A nanobody against a phage VRR-NUC domain

A glutamate on one helix of the target, a VRR-NUC domain containing protein from an uncultured Caudovirales phage, lay where two loops of a nanobody met. All structures and binding effects described here were computed, not measured.

Target: MLESSFATQIEHLLDLFGWRWCHYQPAIRQSGTWATPLKGSRGLPDYTATRDGRLVFAEIKGDNGRLSRDQKDWLDLLENTAAEVYVWYPYDLERVKETLR

Starting nanobody: QVQLQESGGGLVQAGGSLRLSCAVSGITKPFKTMYWYRQAPGKQRELVAIILSGDITNYADSAKGRFTISRDNTKNTVYLQMDNLKPEDTAVYYCNALRALGEYWGQGTQVTVSS

Modelled complex:
Amino acid sequence: MLESSFATQIEHLLDLFGWRWCHYQPAIRQSGTWATPLKGSRGLPDYTATRDGRLVFAEIKGDNGRLSRDQKDWLDLLENTAAEVYVWYPYDLERVKETLR
Amino acid sequence: QVQLQESGGGLVQAGGSLRLSCAVSGITKPFKTMYWYRQAPGKQRELVAIILSGDITNYADSAKGRFTISRDNTKNTVYLQMDNLKPEDTAVYYCNALRALGEYWGQGTQVTVSS
């Protein structure tokens, strides 16, 4: 499954289960290259969501997606906080539903 | 190195109860999210129960009302209490733990429910 198709499913679940969420989307630059319009350390997880005192950071990947070093560094540091931190692949969909329910 | 060790499986008559344990070792911090899965012969592995931070729990429909996931972070142990067991609950039960940068599985424990 493509990452974009999986992202649509995740966003539907977030809406369905009443989460406040955002997705940091890459934007195409005038040069034709893609870049995330953020300052600071690269590799922040794509999704931030909150509900009922829970805070979730999630990176999503397609079936063959890989984490960059910057993404791994963010995930490792976030794991040491009280927030829930995930990397989700399409095969995780059942556990994603139960995590977000 | 992280290890998950399931125990408490066995043979039980229908209507009976079992309590599975999953002992976690080799960690410096507790897992926030832990799971029980099961796999019956000839079937795909399926989610049974999830326990999240703050001990929030959710269950697959087949387990709801009969199974209870819990944990004791002082012992680094997750439990699955299984009540009113049925022959269709016969499976190898697996403990699973998740970090953003790693996924860990136990070896499994056999549960057999006779009619």
């Amino acid at each position: 499954m493509l990452e974009s198709s999986f992202a649509t499913q995740i966003e539907h679940l977030l809406d369905l289960f009443g989460w406040r969420w955002c997705h940091y989307q890459p934007a195409i630059r005038q040069s034709g290259t893609w870049a995330t319009p953020l300052k600071g350390s690269r590799g922040l997880p794509d999704y931030t969501a909150t509900r009922d005192g829970r805070l979730v950071f999630a990176e999503i990947k397609g079936d063959n997606g890989r984490l960059s070093r910057d993404q791994k560094d963010w995930l490792d540091l976030l794991e040491n906080t009280a927030a829930e931190v995930y990397v989700w692949y399409p095969y995780d969909l059942e556990r994603v539903k139960e995590t977000l329910r | 190195q992280v290890q998950l060790q399931e125990s408490g499986g066995g043979l039980v008559q229908a209507g009976g109860s079992l309590r599975l344990s999953c002992a976690v070792s080799g960690i410096t911090k507790p897992f926030k999210t832990m799971y029980w899965y099961r796999q019956a012969p000839g079937k795909q592995r399926e989610l049974v129960a999830i326990i999240l931070s703050g001990d929030i729990t959710n269950y697959a429909d087949s387990a709801k009302g009969r199974f209870t996931i819990s944990r004791d972070n002082t012992k680094n142990t997750v439990y699955l209490q299984m009540d009113n067991l049925k022959p269709e609950d016969t499976a190898v039960y697996y403990c699973n733990a998740l970090r953003a940068l790693g996924e860990y599985w136990g070896q499994g424990t056999q549960v057999t429910v006779s009619s």

Residues are numbered sequentially along each chain, not by an antibody scheme. The glutamate was Glu79, and the site extended across the target's strand bearing Tyr86 to its helix bearing Arg95. Each candidate was built on the baseline, the best design so far.

The first candidate combined K29W in CDR1 with L101W in CDR3. Lys29 had hydrogen-bonded to target Asn80, and Leu101 had rested against target Lys72, Leu75 and Asp76. The pair was predicted to weaken binding greatly. Trp101 reached target Leu67 and hydrogen-bonded to Asp76, but Trp29 lost the Asn80 bond, and binder Lys32 lost its salt bridge to Glu79. Either mutation could have been responsible.

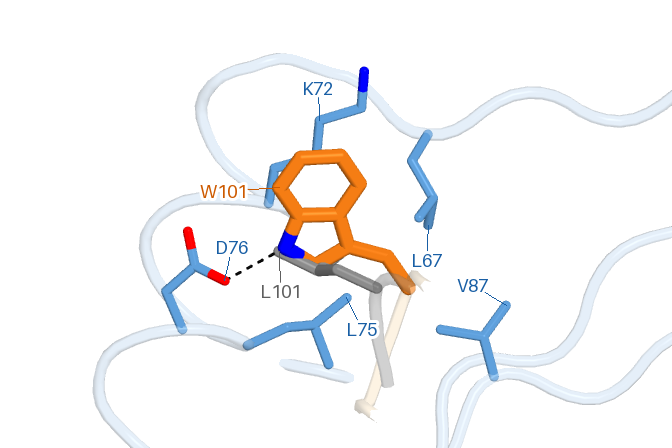
L101W near target Lys72, Leu75 and Asp76, with the old side chain gray, the new one orange and the target blue. Each close-up shows one of several predicted models, with close polar atoms joined by dashes; only those that persist from model to model count as bonds in the text.

S53A changed a CDR2 serine that only grazed target Glu84. The nanobody was now predicted to bind more readily, and this became the baseline. Alanine made equally little contact, although binder Ala100 settled against target Tyr86. The local contacts did not explain the gain.

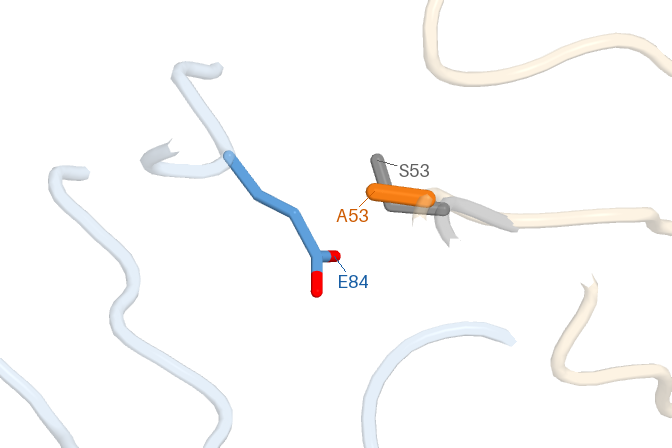
S53A beside target Glu84.

K32R replaced the CDR1 lysine that paired with target Glu79 and hydrogen-bonded to the backbone of Glu79, Thr81 and Ala83. The baseline remained the better predicted binder. Arginine kept the backbone bonds but lost the salt bridge, suggesting that lysine's compact ammonium group fitted this turn better than a broad guanidinium.

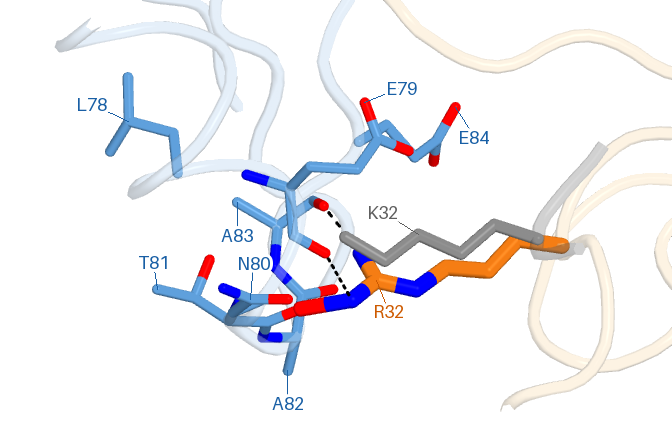
K32R among target Glu79, Thr81, Ala82 and Ala83.

A100G removed a CDR3 methyl group from a residue nestled against target Leu75, Val85 and Tyr86, its backbone bonded to Glu79. Predicted binding weakened sharply. Glycine merely brushed target Val87, and the binder's Lys32 salt bridge disappeared. The methyl probably both filled a hollow and steadied the loop.

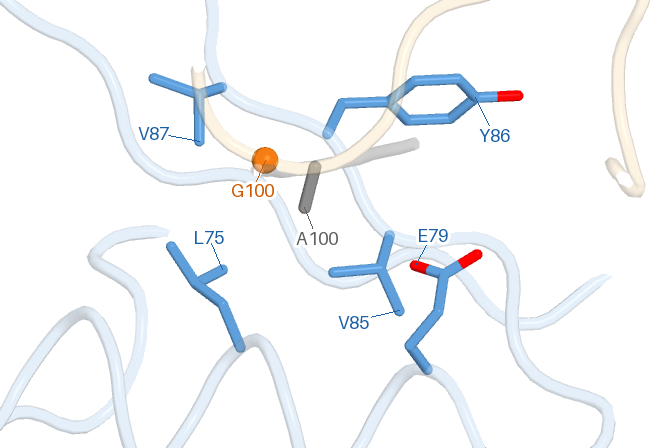
A100G near target Leu75, Glu79, Val85 and Tyr86.

L52V and Y59L came together in CDR2. Leu52 had lightly touched target Arg54, Glu84, Tyr86 and Thr99, and Tyr59 had skimmed Glu98. The nanobody was expected to bind about as before, so the baseline stood. Val52 packed against Arg54 and Glu84, and the backbone of Leu59 bonded to target Arg101, without evident net benefit.

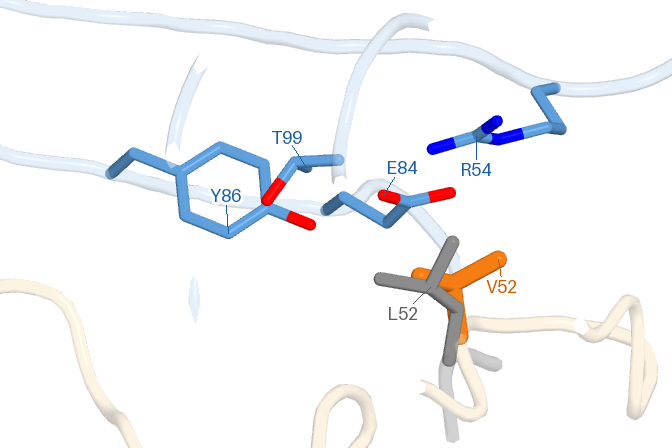
L52V near target Arg54, Glu84, Tyr86 and Thr99.

E103Y exchanged the CDR3 glutamate that formed a salt bridge with target Arg95. In the prediction, the baseline outperformed this candidate. The tyrosine lay against the arginine, but a neutral ring apparently could not replace the charge pairing.

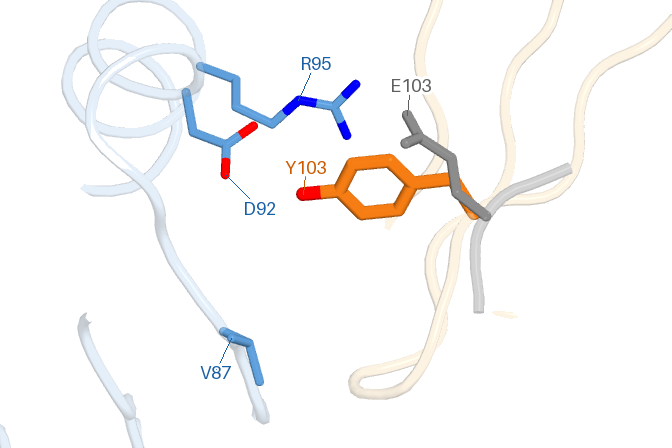
E103Y near target Asp92 and Arg95.

R99H altered a CDR3 arginine lying against target Glu79. It was predicted to weaken binding severely. Histidine still touched Glu79, but binder Lys32 lost its salt bridge and binder Leu98 left target Tyr86. The long, positive arginine may have helped organize this acidic region.

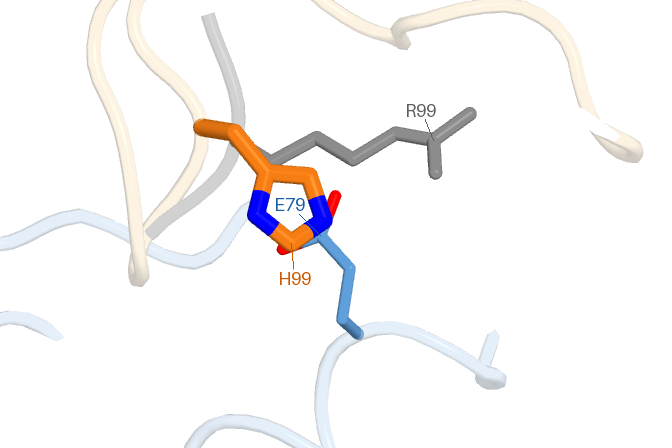
R99H beside target Glu79.

I50V and L52A shortened two CDR2 side chains, the isoleucine resting on target Thr99 and the leucine loosely contacting the site. The resulting nanobody was predicted to bind more readily and became the baseline. Val50 met target Glu98, binder Tyr35 hydrogen-bonded to Thr99, and binder Lys32 and Ala53 packed against Glu84. Less bulk may have allowed a closer fit, though neither mutation was tested alone.

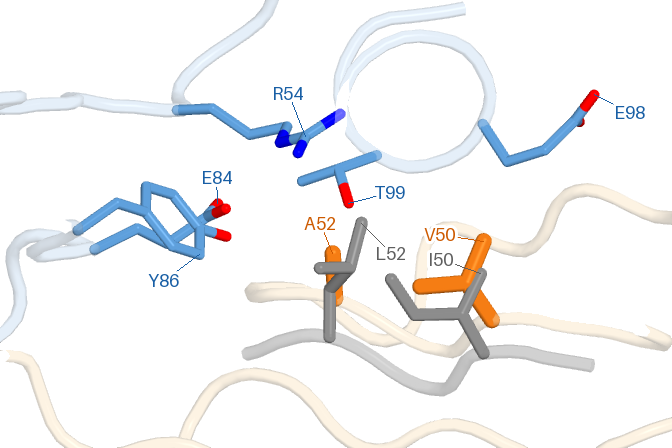
I50V and L52A near target Arg54, Glu84, Glu98 and Thr99.

L98Y replaced a CDR3 leucine lying against target Tyr86 and Arg95. This candidate surpassed the baseline in predicted binding and took its place. Tyrosine kept both contacts and added a hydrogen bond to the backbone of target Val87, although binder Asn96 lost its bond to Arg95. A ring with a polar tip seemed well suited to the edge of this strand.

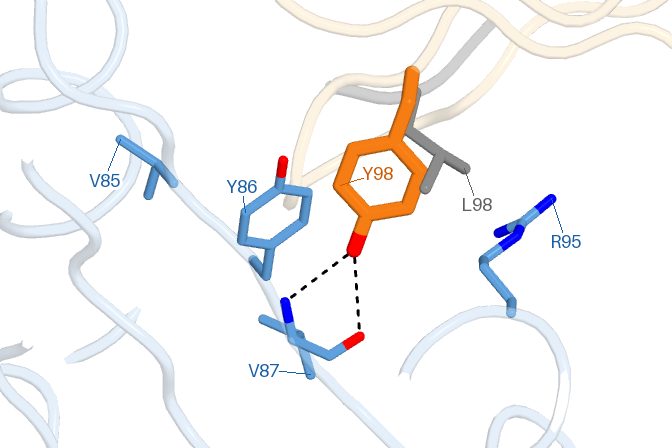
L98Y near target Tyr86, Val87 and Arg95.

T33V removed the hydroxyl from a CDR1 threonine that packed against target Tyr86 and hydrogen-bonded to it. The mutation had little effect on predicted binding and was not kept. Valine, similar in shape, contacted Tyr86 and target Glu84, suggesting that fit mattered more than the hydrogen bond.

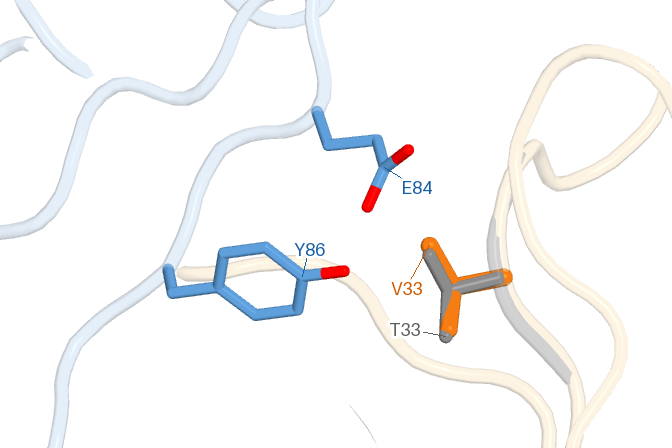
T33V beside target Glu84 and Tyr86.

Y59E placed an acid where the CDR2 tyrosine had skimmed target Glu98. The nanobody was expected to bind much as before, and the baseline was retained. The new bond to target Arg101 came from the backbone, so the side chain probably contributed little.

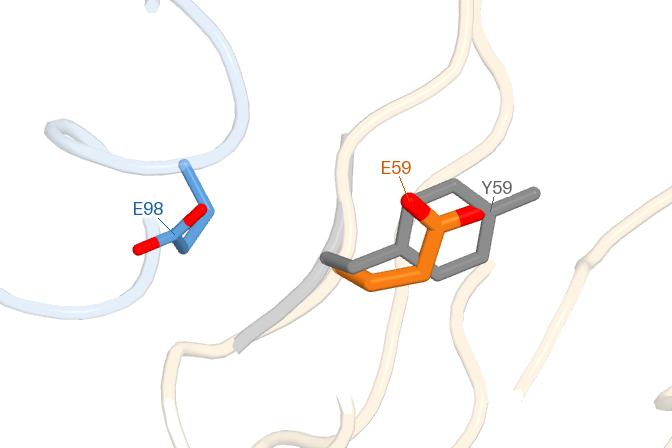
Y59E near target Glu98.

Y59K gave the same lightly engaged position a positive charge. The candidate only matched the baseline in predicted binding and was set aside. Lysine remained marginal to target Glu98, and the tolerance of either charge suggested a position outside the working interface.

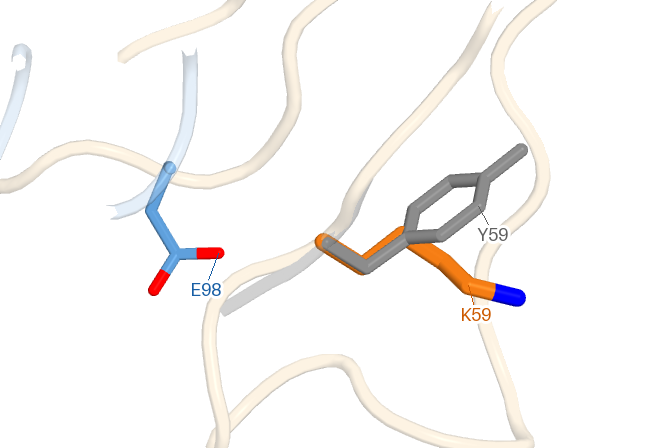
Y59K near target Glu98.

A100G was tried on the newer baseline, where alanine still met target Leu75, Val85 and Tyr86 and bonded to Glu79. It again weakened predicted binding greatly. Glycine kept only faint contacts, and this time nothing changed elsewhere, pointing to the lost local packing and backbone bond as the likely cause.

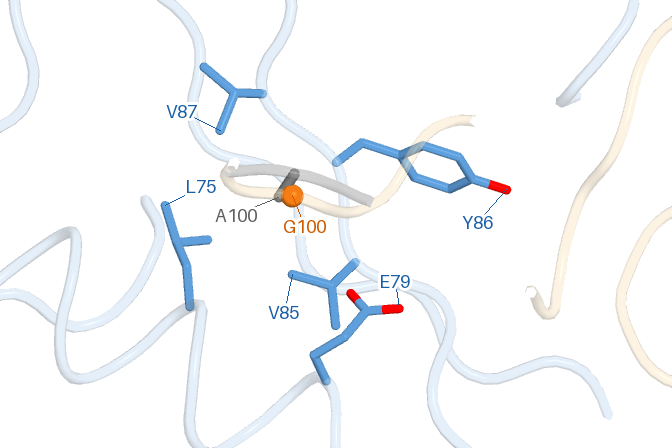
A100G near target Leu75, Glu79, Val85 and Tyr86.

T33Y enlarged the CDR1 threonine that rested on target Tyr86 and bonded to it. The nanobody was now predicted to bind far less readily. Yet the tyrosine packed against target Glu84 and Tyr86 and hydrogen-bonded to Glu79 and the Val85 backbone. These contacts did not explain the loss, though valine's tolerance suggested that the ring was too large.

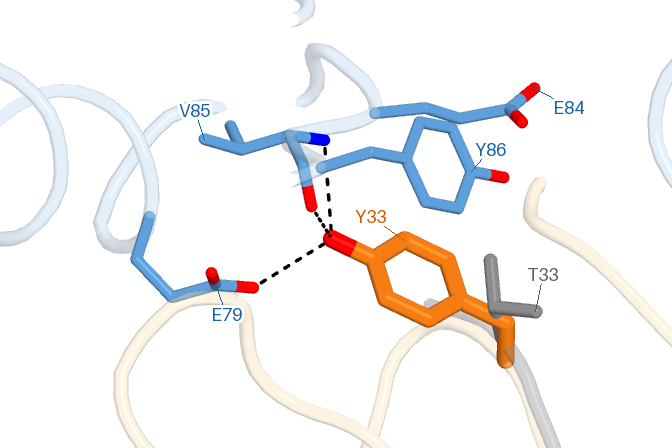
T33Y among target Glu79, Glu84, Val85 and Tyr86.

L101D put a carboxylate in place of the CDR3 leucine lying along target Lys72, Leu75 and Asp76. The baseline was by far the better predicted binder. Aspartate held no stable contact, and neighboring binder Ala100 lost its bond to Glu79. The acid probably gave up nonpolar packing while being repelled by Asp76.

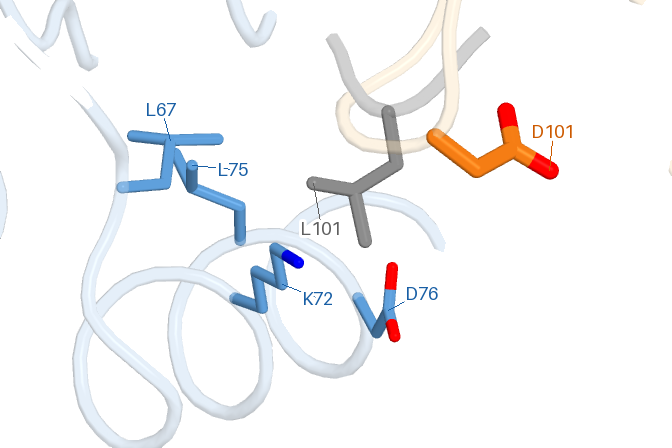
L101D near target Lys72, Leu75 and Asp76.

A100E introduced an acid where the CDR3 alanine had met target Leu75, Val85, Tyr86 and Glu79. Predicted binding fell steeply. Glutamate still touched Leu75 but lost the strand contacts and came close to target Asp76 and Glu79. Excess size and like-charge repulsion probably both contributed.

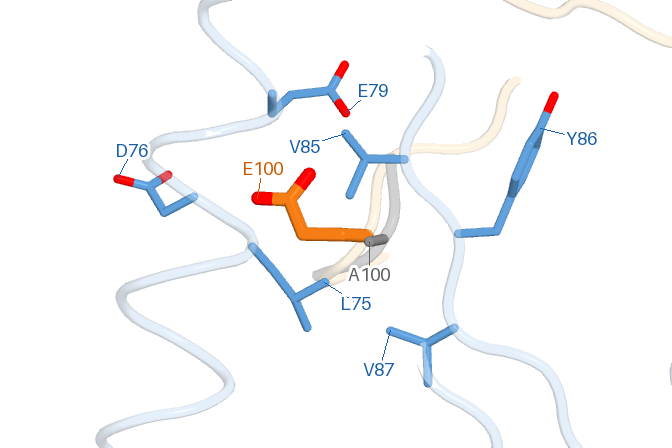
A100E near target Leu75, Asp76 and Glu79.

The best design carried I50V, L52A, S53A and L98Y. It was predicted to bind far better than the starting nanobody, with a confidently modelled interface.

Final nanobody: QVQLQESGGGLVQAGGSLRLSCAVSGITKPFKTMYWYRQAPGKQRELVAVIAAGDITNYADSAKGRFTISRDNTKNTVYLQMDNLKPEDTAVYYCNAYRALGEYWGQGTQVTVSS

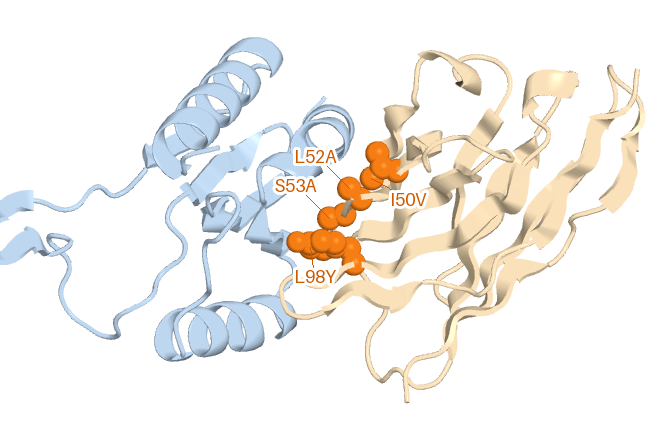
The final complex, with the target pale blue, the nanobody pale orange and the side chains changed from the start shown as orange spheres.

The predictions favored a binder that surrounded target Glu79 with Lys32, Arg99 and the backbone of Ala100. Alanine's small methyl suited the hollow by target Leu75 and Val85, with nonpolar Leu101 along the adjoining helix. Near target Tyr86 and Arg95, they favored tyrosine at binder position 98 to reach the strand backbone, an acid at 103 to pair with the arginine, and a small branched residue at 33. In CDR2 they favored compact side chains at 50, 52 and 53, the first two assessed only together, while 59 tolerated varied chemistry.

The changes to avoid, by the same predictions, were acids at binder positions 100 and 101, glycine at 100, tyrosine at 33 or 103, arginine at 32, histidine at 99, and the tryptophan pair at 29 and 101. Close fit and complementary charge appeared to matter more to this target than additional contacts.